# A nanobody against a DUF4440 domain-containing protein

The site on this DUF4440 domain-containing protein poses a mixed chemical problem. Aromatic and aliphatic side chains from its helices and strands lie beside loops rich in charged and polar groups. A binder has to cover nonpolar surface while compensating any polar group that it takes away from water.

Target sequence: METEIFNLEKKYWQGMEDHQYETVKNLTHFPCIIAGRNGVQSVDEPSFKKMFESGEGDKIKVLGYLDFISQQPTQETAVTAYIIELLDTKENKSVKCACTSTWIKENDRWLCMLHTETELSSKK

Starting nanobody (VHH): QLQLVESGGGLVQAGGSMRLSCAASGTIDFAVMGWHRQAPGKQRELVAKIFGDSTDYDDSVKGRFTISRDNTKNTVYLQMNSLKVEDTAVYYCAADWGFRYSSTYWGQGTQVTVSS

Computed backbone of the complex, before any changes:
Amino acid sequence: METEIFNLEKKYWQGMEDHQYETVKNLTHFPCIIAGRNGVQSVDEPSFKKMFESGEGDKIKVLGYLDFISQQPTQETAVTAYIIELLDTKENKSVKCACTSTWIKENDRWLCMLHTETELSSKK
Amino acid sequence: QLQLVESGGGLVQAGGSMRLSCAASGTIDFAVMGWHRQAPGKQRELVAKIFGDSTDYDDSVKGRFTISRDNTKNTVYLQMNSLKVEDTAVYYCAADWGFRYSSTYWGQGTQVTVSS
Repeated sequence: METEIFNLEKKYWQGMEDHQYETVKNLTHFPCIIAGRNGVQSVDEPSFKKMFESGEGDKIKVLGYLDFISQQPTQETAVTAYIIELLDTKENKSVKCACTSTWIKENDRWLCMLHTETELSSKK
Repeated sequence: QLQLVESGGGLVQAGGSMRLSCAASGTIDFAVMGWHRQAPGKQRELVAKIFGDSTDYDDSVKGRFTISRDNTKNTVYLQMNSLKVEDTAVYYCAADWGFRYSSTYWGQGTQVTVSS
């Protein structure tokens, strides 16, 4: 089932692909907790802005999403899980990640407060 | 575009010490920074990485090499002590961001040669 939160996940990744800082920032709760191959980090807004401004645009392209699951335990909280497939254009390889996100609604806007990623093997 | 420039390599005798630097053109505050090396005829291998206060080392350098960073200078260091001939390689600085998937940025490399 495609939901409001799935559309926000897609918008978030599209903003990453398009290097659109305001789009991504306006979907992010600060601090945002990230957990993945590089460990656990809490990212505040000033740090996020600096990271975004020093990165290169168009380093990834979204190829698609698989296995999307969501739960909305309250009207102001939602959790997602899905697989994203990306083309890493700098490394010229496709990458699949199993992702989770936690979203909260503040002032009638959904904001991602937690994101996790597990890179899936490309050994096939 | 983020740029990484390594420096500090050169010739050193076995048992000696050397410090490599990697200057970044932008913030590395939330990046995973790493040093990799490639010896002649070998594949590039991870030597050390640092994320926040967390460090990780290849077993062959543990106890001899120390990775550190100075975020106010956007610089990462590799202190190499008790160098062995087997440490001879081109050393590369690497950065990637753990926020959401991103590609790895690489420096151009600096040669370290350890003579017996």

All structures and outcomes here are computed predictions, with no experimental check. Residues are numbered sequentially along each chain, without an antibody numbering scheme. Each design adds mutations to the working design, the best nanobody so far, and is compared with it.

## CDR3 and the target surface around Arg37

Gly26Phe + Tyr101Arg + Tyr105Phe is predicted to bind worse than the starting nanobody. In the start, binder Tyr101 lies against target Arg37, Ile60, Leu86 and Val95 and hydrogen-bonds to Asp88. Binder Tyr105 bonds to the backbone of target Glu56, while Gly26 has no steady partner. The mutant cannot be placed reliably, so there are no new contacts to read, although a positive charge seems a poor match for the largely aliphatic surroundings of position 101.

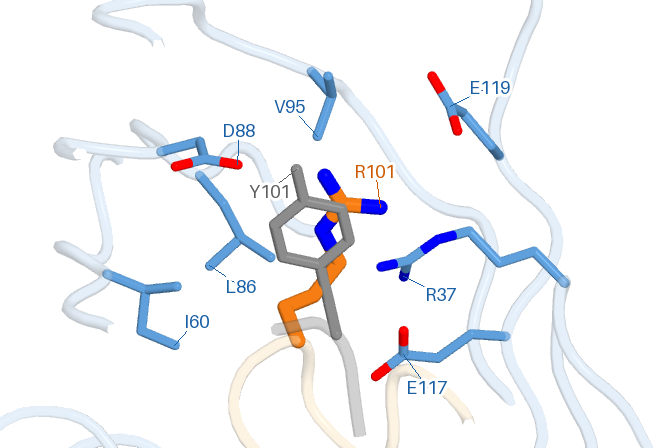
Tyr101Arg near target Arg37, Ile60, Leu86, Asp88 and Val95, with the old side chain in gray, the new one in orange and target residues in blue. These views use one predicted model apiece and draw its polar contacts as dashes; a bond that most other predictions lack is treated as absent in the text.

Asp96Glu + Gly98Glu improves predicted binding and becomes the working design. Either acid at binder position 96 forms a salt bridge with target Arg37. The visible change is at 98, where glycine only grazes the target but glutamate settles against Gly36 and Asn38, hydrogen-bonding to both the backbone and side chain of Asn38. Binder Lys49 also gains a bond to Asn38, while Tyr101 leaves target Arg37. The new polar network is the likely benefit, though neither mutation is tested alone.

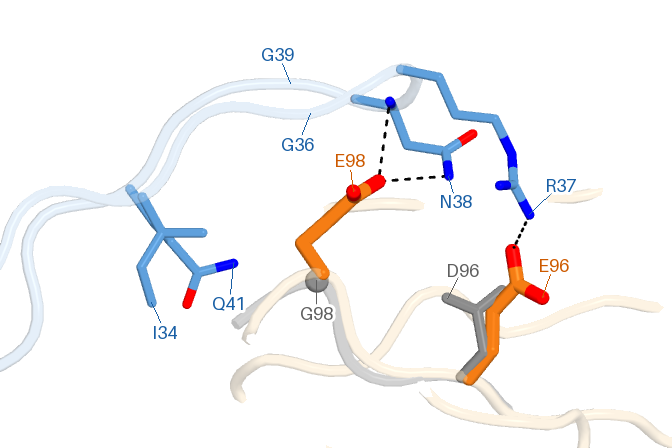
Gly98Glu and Asp96Glu beside target Gly36, Arg37 and Asn38.

## CDR1, CDR2 and the strand carrying target Gln41

With Thr27His + Phe51Arg + Tyr101Phe, predicted affinity is lower. Binder residue 27 trades packing against target Lys50 for a backbone hydrogen bond to Ser54. Binder Arg51 bonds to the backbone of target Asn38 and Val40, but lacks the phenyl ring's contact with Gly39. Binder Phe101 keeps the tyrosine's packing and, having no hydroxyl, loses the bond to target Asp88. Any of these exchanges could account for the decline.

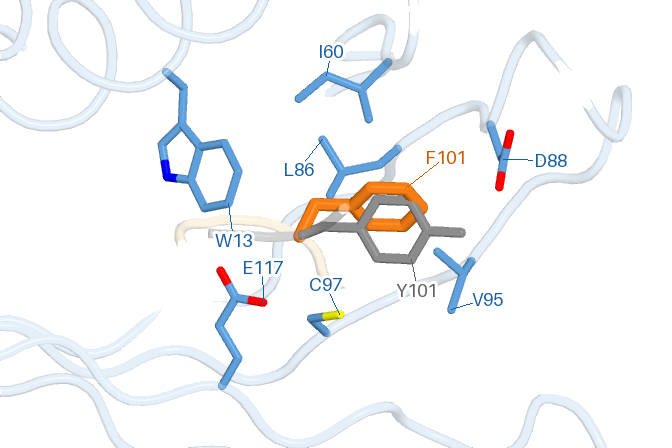
Tyr101Phe among target Ile60, Leu86, Asp88 and Val95.

Gly26Tyr + Phe30His + Phe51Arg is expected to be a weaker binder too. Binder Tyr26 finds new packing against target Glu53 and Ser54. Binder His30 hydrogen-bonds to target Gln41 but gives up the phenylalanine's contact with Met51. Arg51 makes the same backbone bonds as before, and binder Glu98 slips off target Gly36. Both designs suggest that exposed hydrogen bonds, which compete with water, may not repay lost aromatic packing.

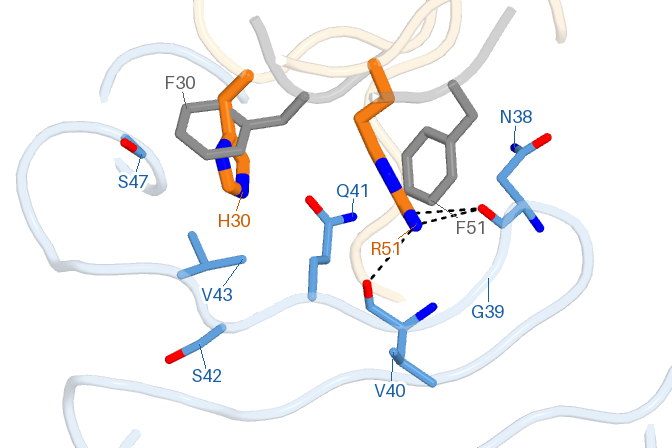
Phe30His and Phe51Arg beside target Asn38, Val40, Gln41 and Ser47.

## The CDR3 tip and the pocket at target Tyr12 and Trp13

Trp97Tyr + Arg100Pro + Thr104Ala is predicted to bind far worse. Binder Arg100 stretches along target Tyr12, Trp13, Met16 and His115 to a salt bridge with Glu9, whereas proline reaches only Met16. Binder Tyr97 just brushes target Met51, where tryptophan covers both Met51 and Ser54, and Ala104 loses a backbone bond to target Lys90. Binder Tyr101 also parts from target Asp88, so the losses extend along the loop.

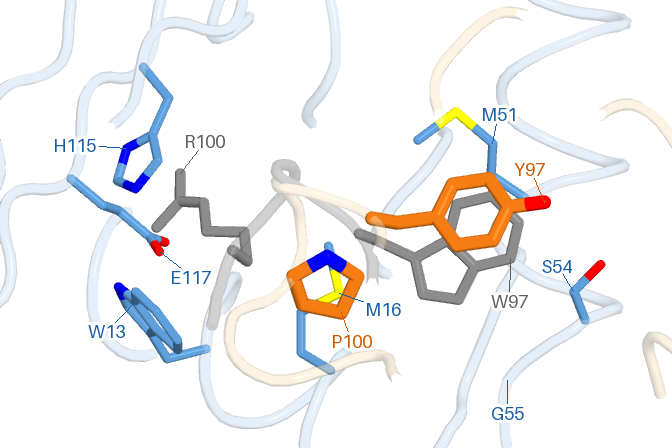
Arg100Pro and Trp97Tyr with target Trp13, Met16, Met51 and Ser54.

For Phe99Gly + Arg100Trp + Ser103Pro, predicted affinity is higher, and all three mutations are carried forward. Glycine gives up the packing of binder Phe99 against target Tyr12, Met16, Ile34, Phe48 and Met51. Binder Trp100 forfeits the salt bridge to target Glu9, but keeps the arginine's other neighbors and adds Ile34 and Cys112. Binder Pro103 extends the serine's contact with target Lys90 to Lys59, Ile60 and Asp88. My reading is that the indole suits this nonpolar pocket, with glycine making room and proline perhaps steadying the loop, but their shares cannot be separated.

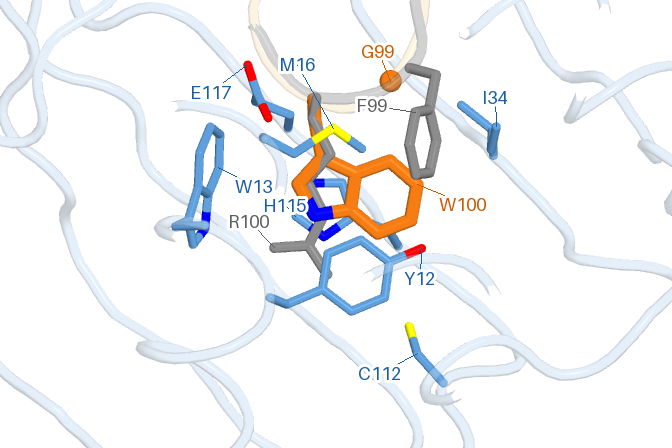
Arg100Trp and Phe99Gly among target Tyr12, Trp13, Met16, Ile34, Cys112 and His115.

Trp100Pro + Tyr101Arg sharply reduces predicted binding. It removes the adjacent binder rings that together cover the target from Tyr12 and Trp13 across to Leu86 and Val95. No dependable binding position emerges for the mutant, which is consistent with these rings anchoring the loop.

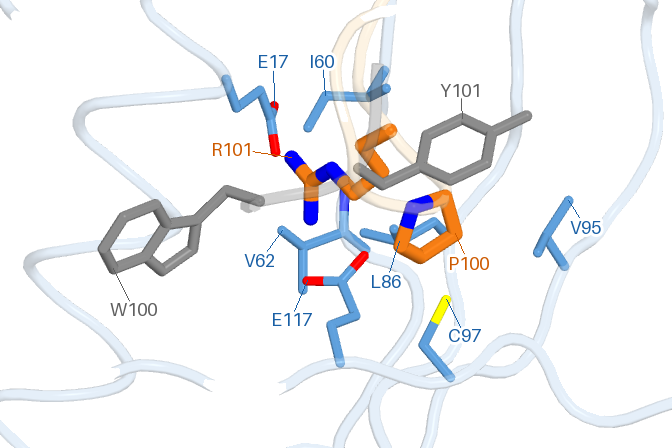
Tyr101Arg and Trp100Pro, laid onto the earlier design's pose, near target Ile60, Leu86, Val95 and Glu117.

## The rim around target Asn38 and the adjoining pocket

Ala31Met + Val32Ala + Asp53Thr leaves predicted binding essentially unchanged, and the working design stays as it is. Binder positions 31 and 53 have no lasting contact with the target before or after, and alanine at 32 touches target Asn38 as valine does. A new backbone bond from binder Trp100 to target Glu117 brings no evident advantage.

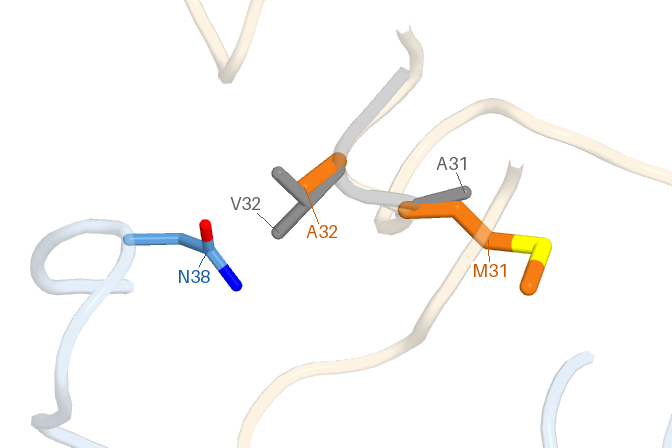
Val32Ala and Ala31Met shown with target Asn38.

Phe51Thr + Glu98His + Trp100Arg is expected to be a much weaker binder. Binder Thr51 loses the ring's hold on target Asn38, Gly39 and Gln41. In the working design, Glu98 bonds to the backbone of target Gly36 and Arg37 and to Asn38; histidine turns to Gln41 instead. Binder Arg100 regains the salt bridge with target Glu9 but leaves Met16, Ile34 and Cys112. The whole nanobody shifts, perhaps because several attachment points change at once.

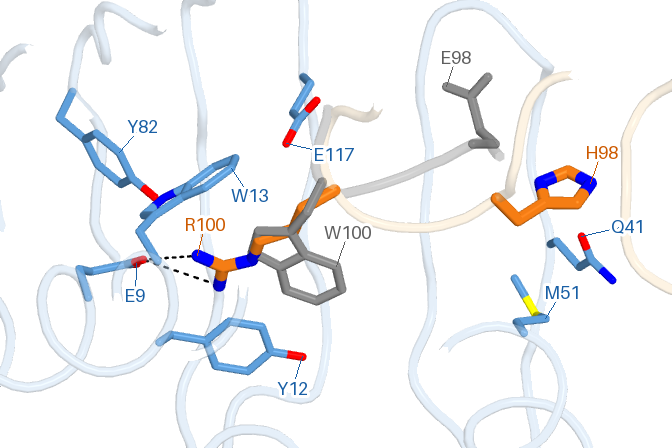
Trp100Arg and Glu98His with target Glu9, Tyr12, Trp13 and Gln41.

The combination Phe51Leu + Trp97Arg + Glu98Leu is predicted to be harmful. Binder Leu51 hardly reaches the strand that phenylalanine covers. Binder Arg97 hydrogen-bonds to target Ser54 but lacks the tryptophan's packing against Met51. Binder Leu98 rests on target Asn38 and Gln41, yet its side chain cannot accept hydrogen bonds, and the bond from binder Lys49 to Asn38 also disappears. Packing alone seems a poor substitute for this polar network.

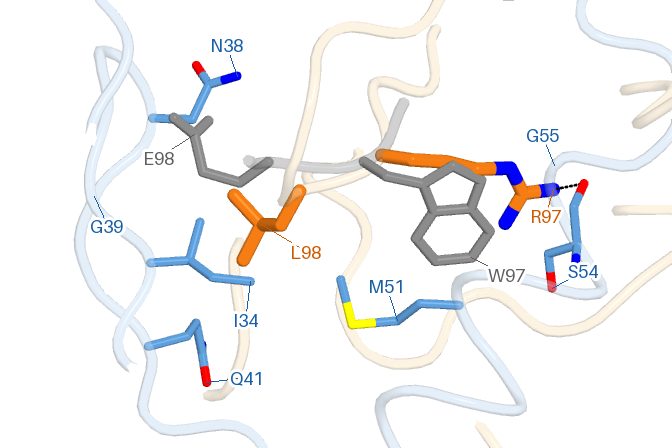
Glu98Leu and Trp97Arg near target Asn38, Gln41, Met51 and Ser54.

Predicted affinity is far lower for Thr27Lys + Tyr101Ala. Alanine removes the ring that lies against target Trp13, Ile60, Leu86, Asp88 and Val95, while lysine puts a positive charge where binder Thr27 touches target Lys50. Both lost packing and repulsion are plausible, but the modelled complex is too uncertain to show either.

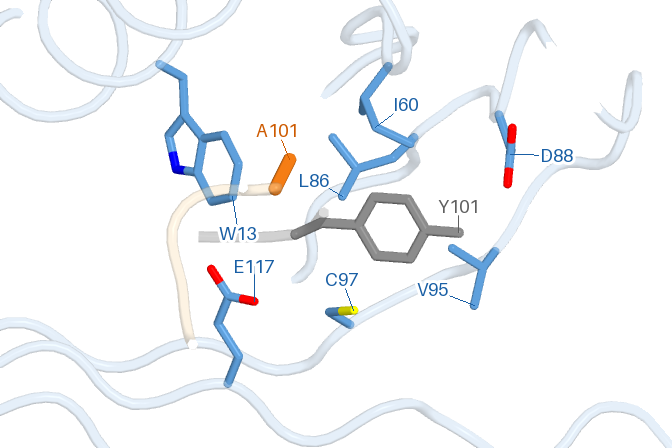
Tyr101Ala among target Trp13, Ile60, Leu86, Asp88 and Val95.

Glu98Ser + Gly99Phe is predicted to bind worse. Serine bonds to target Gln41 in place of the glutamate's network from Gly36 to Asn38. The restored binder Phe99 meets target Met16, Phe48 and Met51, but its neighbor Trp100 loses target Ile34 and Cys112. The two rings may compete for space here, although the loss of glutamate could be explanation enough.

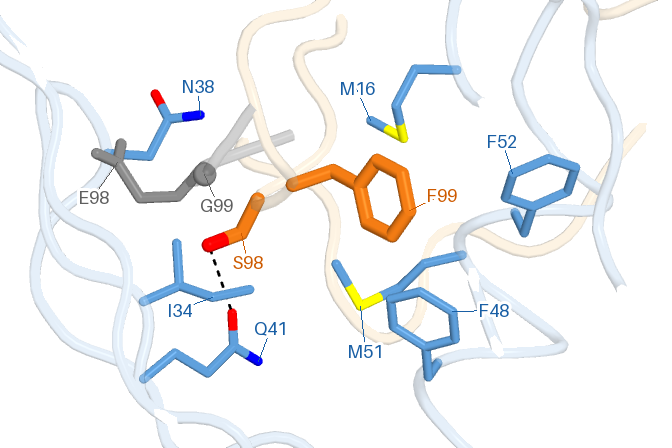
Glu98Ser and Gly99Phe with target Met16, Asn38, Gln41, Phe48 and Met51.

With Phe51Ser + Trp100Arg, predicted binding is reduced. Binder Ser51 only skims target Asn38 and Gln41. Binder Arg100 pairs with target Glu9 and hydrogen-bonds to Tyr82, but misses the indole's contacts with Ile34 and Cys112. Even with a further salt bridge, from binder Asp29 to target Lys50, the polar gains apparently fail to replace the two aromatic side chains.

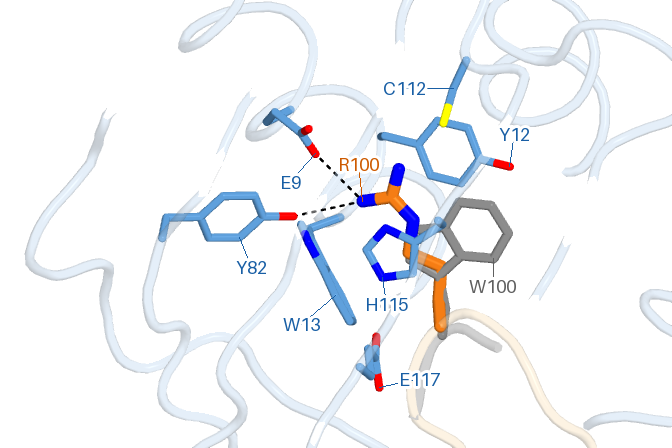
Trp100Arg among target Glu9, Tyr12, Trp13, Tyr82 and Cys112.

Glu98Ser + Pro103Ser lowers predicted affinity greatly. This time binder Ser98 makes only glancing contacts, and Lys49 again loses target Asn38. Binder Ser103 hydrogen-bonds to target Asp88 but gives up the proline's broader packing, including Lys59, Ile60 and Lys90. Serine is probably too short to reach the backbone groups that glutamate engages, and a more flexible loop may add to the cost.

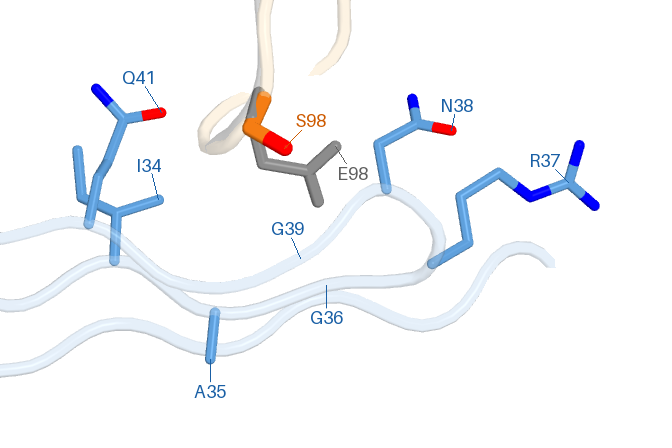
Glu98Ser beside target Ile34, Gly36, Arg37, Asn38 and Gln41.

## CDR3 between target Met51, Asp58 and the strands

Ala31Met + Val32Ala + Trp97Arg is predicted to bind better and becomes the working design. Binder Arg97 retains packing against target Met51, hydrogen-bonds to Ser54 and adds a salt bridge with Asp58. Binder Met31 still has no steady partner, and Ala32 stays against target Asn38. Elsewhere, binder Gln1 gains bonds to target Asp58 and Lys90.

Since the mutations at 31 and 32 appear in an earlier neutral design, arginine is the likeliest source of the gain, its aliphatic stem and charged tip each finding a partner. In its earlier appearance, alongside leucines at 51 and 98, it makes neither the Met51 contact nor the salt bridge.

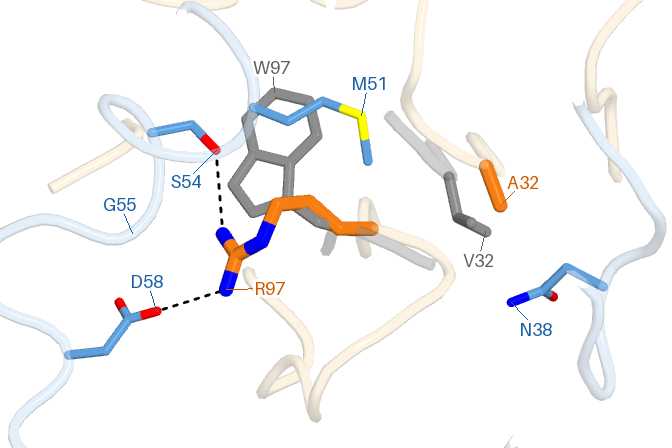
Trp97Arg and Val32Ala with target Asn38, Met51, Ser54 and Asp58.

Ala32Val + Gly99Phe is expected to give a weaker binder. Either residue at binder position 32 touches target Asn38. Binder Phe99 gains broad packing against target Met16, Ile34, Phe48, Met51 and Phe52, but bonds are lost from binder Arg97 to target Ser54 and from binder Gln1 to target Asp58. Because position 32 seems tolerant, I suspect that the ring disturbs the surrounding loop, despite its own good contacts.

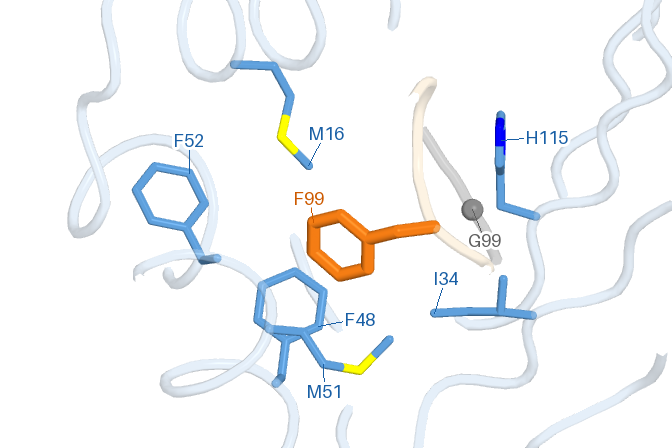
Gly99Phe among target Met16, Ile34, Phe48, Met51 and Phe52.

Glu98Val + Trp100Val is predicted to be very harmful. Binder Val98 lies along target Asn38 to Gln41 and makes a backbone bond to Gln41, but the carboxylate's hydrogen bonds are gone. Binder Val100 touches only target Glu117, vacating the tryptophan's pocket. A short, branched side chain seems unable to do either job, even though new backbone bonds form nearby.

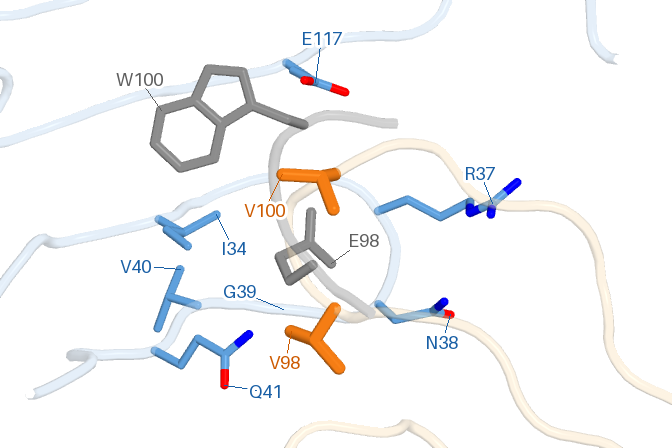
Glu98Val and Trp100Val near target Ile34, Asn38, Gln41 and Glu117.

For Arg97Lys + Tyr101Leu, predicted binding is greatly reduced. Lysine keeps the charge at binder position 97, yet holds neither the bond to target Ser54 nor the salt bridge with Asp58. Binder Leu101 still touches target Trp13 and Ile60, but moves toward Met16 and Glu17, leaving Leu86, Val95 and the backbone bond to Glu117. Preserving charge and hydrophobicity appears insufficient when the shapes change, although the cost cannot be assigned to one mutation.

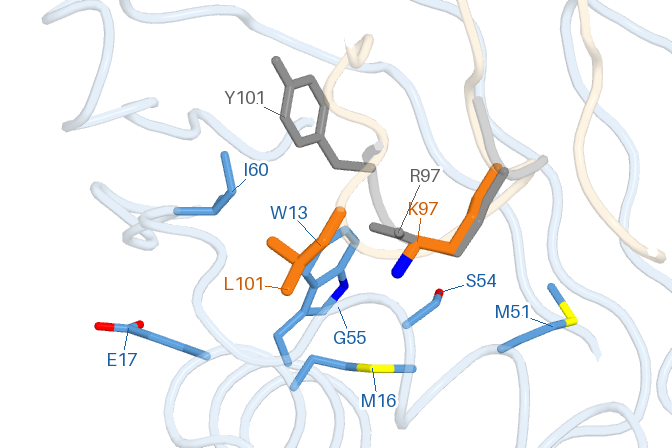
Tyr101Leu and Arg97Lys with target Trp13, Met16, Met51, Ser54 and Ile60.

## The interface as a whole

The best design overall is the working design that results from Ala31Met + Val32Ala + Trp97Arg. It also carries Asp96Glu + Gly98Glu + Phe99Gly + Arg100Trp + Ser103Pro. It is predicted to bind far better than the start, and its interface is modelled with confidence.

Final nanobody: QLQLVESGGGLVQAGGSMRLSCAASGTIDFMAMGWHRQAPGKQRELVAKIFGDSTDYDDSVKGRFTISRDNTKNTVYLQMNSLKVEDTAVYYCAAEREGWYSPTYWGQGTQVTVSS

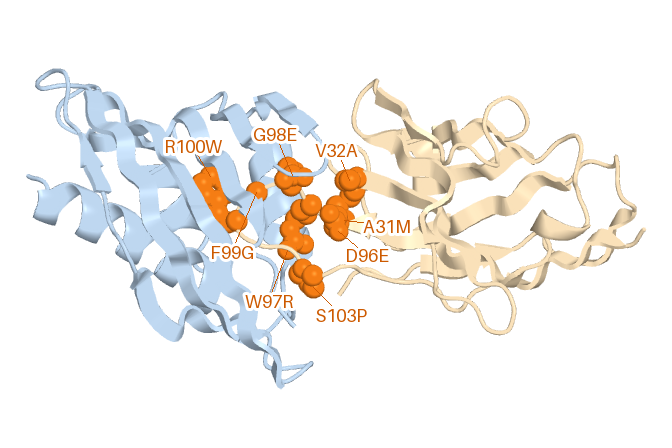
The whole final complex, with the target in pale blue, the binder in pale orange and side chains that differ from the start as orange spheres.

The predictions favor a CDR3 that answers each part of the site with matching chemistry. The nonpolar center takes two aromatics: binder Trp100 against target Tyr12, Trp13, Met16, Ile34, Cys112 and His115, and binder Tyr101 against target Trp13, Ile60, Leu86 and Val95. The tyrosine's bond to target Asp88 is absent from the final model, so the case for its ring is clearer than that for its hydroxyl. Alongside these aromatics, the favored designs have glycine at 99 and proline at 103.

At the polar edges, the predictions favor long charged side chains. Binder Glu98 reaches the target backbone from Gly36 to Asn38, Glu96 pairs with target Arg37, and Arg97 spans target Met51, Ser54 and Asp58. Outside CDR3, binder Phe51 covers the target from Asn38 to Gln41, Phe30 rests on the helix around target Met51, and positions 31, 32 and 53 appear tolerant of the changes tried.

The predictions argue against shrinking or charging the aromatics at binder positions 51, 100 and 101, removing the carboxylate at 98, or returning phenylalanine to 99 beside Trp100. Because every design changes several residues, these preferences are best supported as a combination.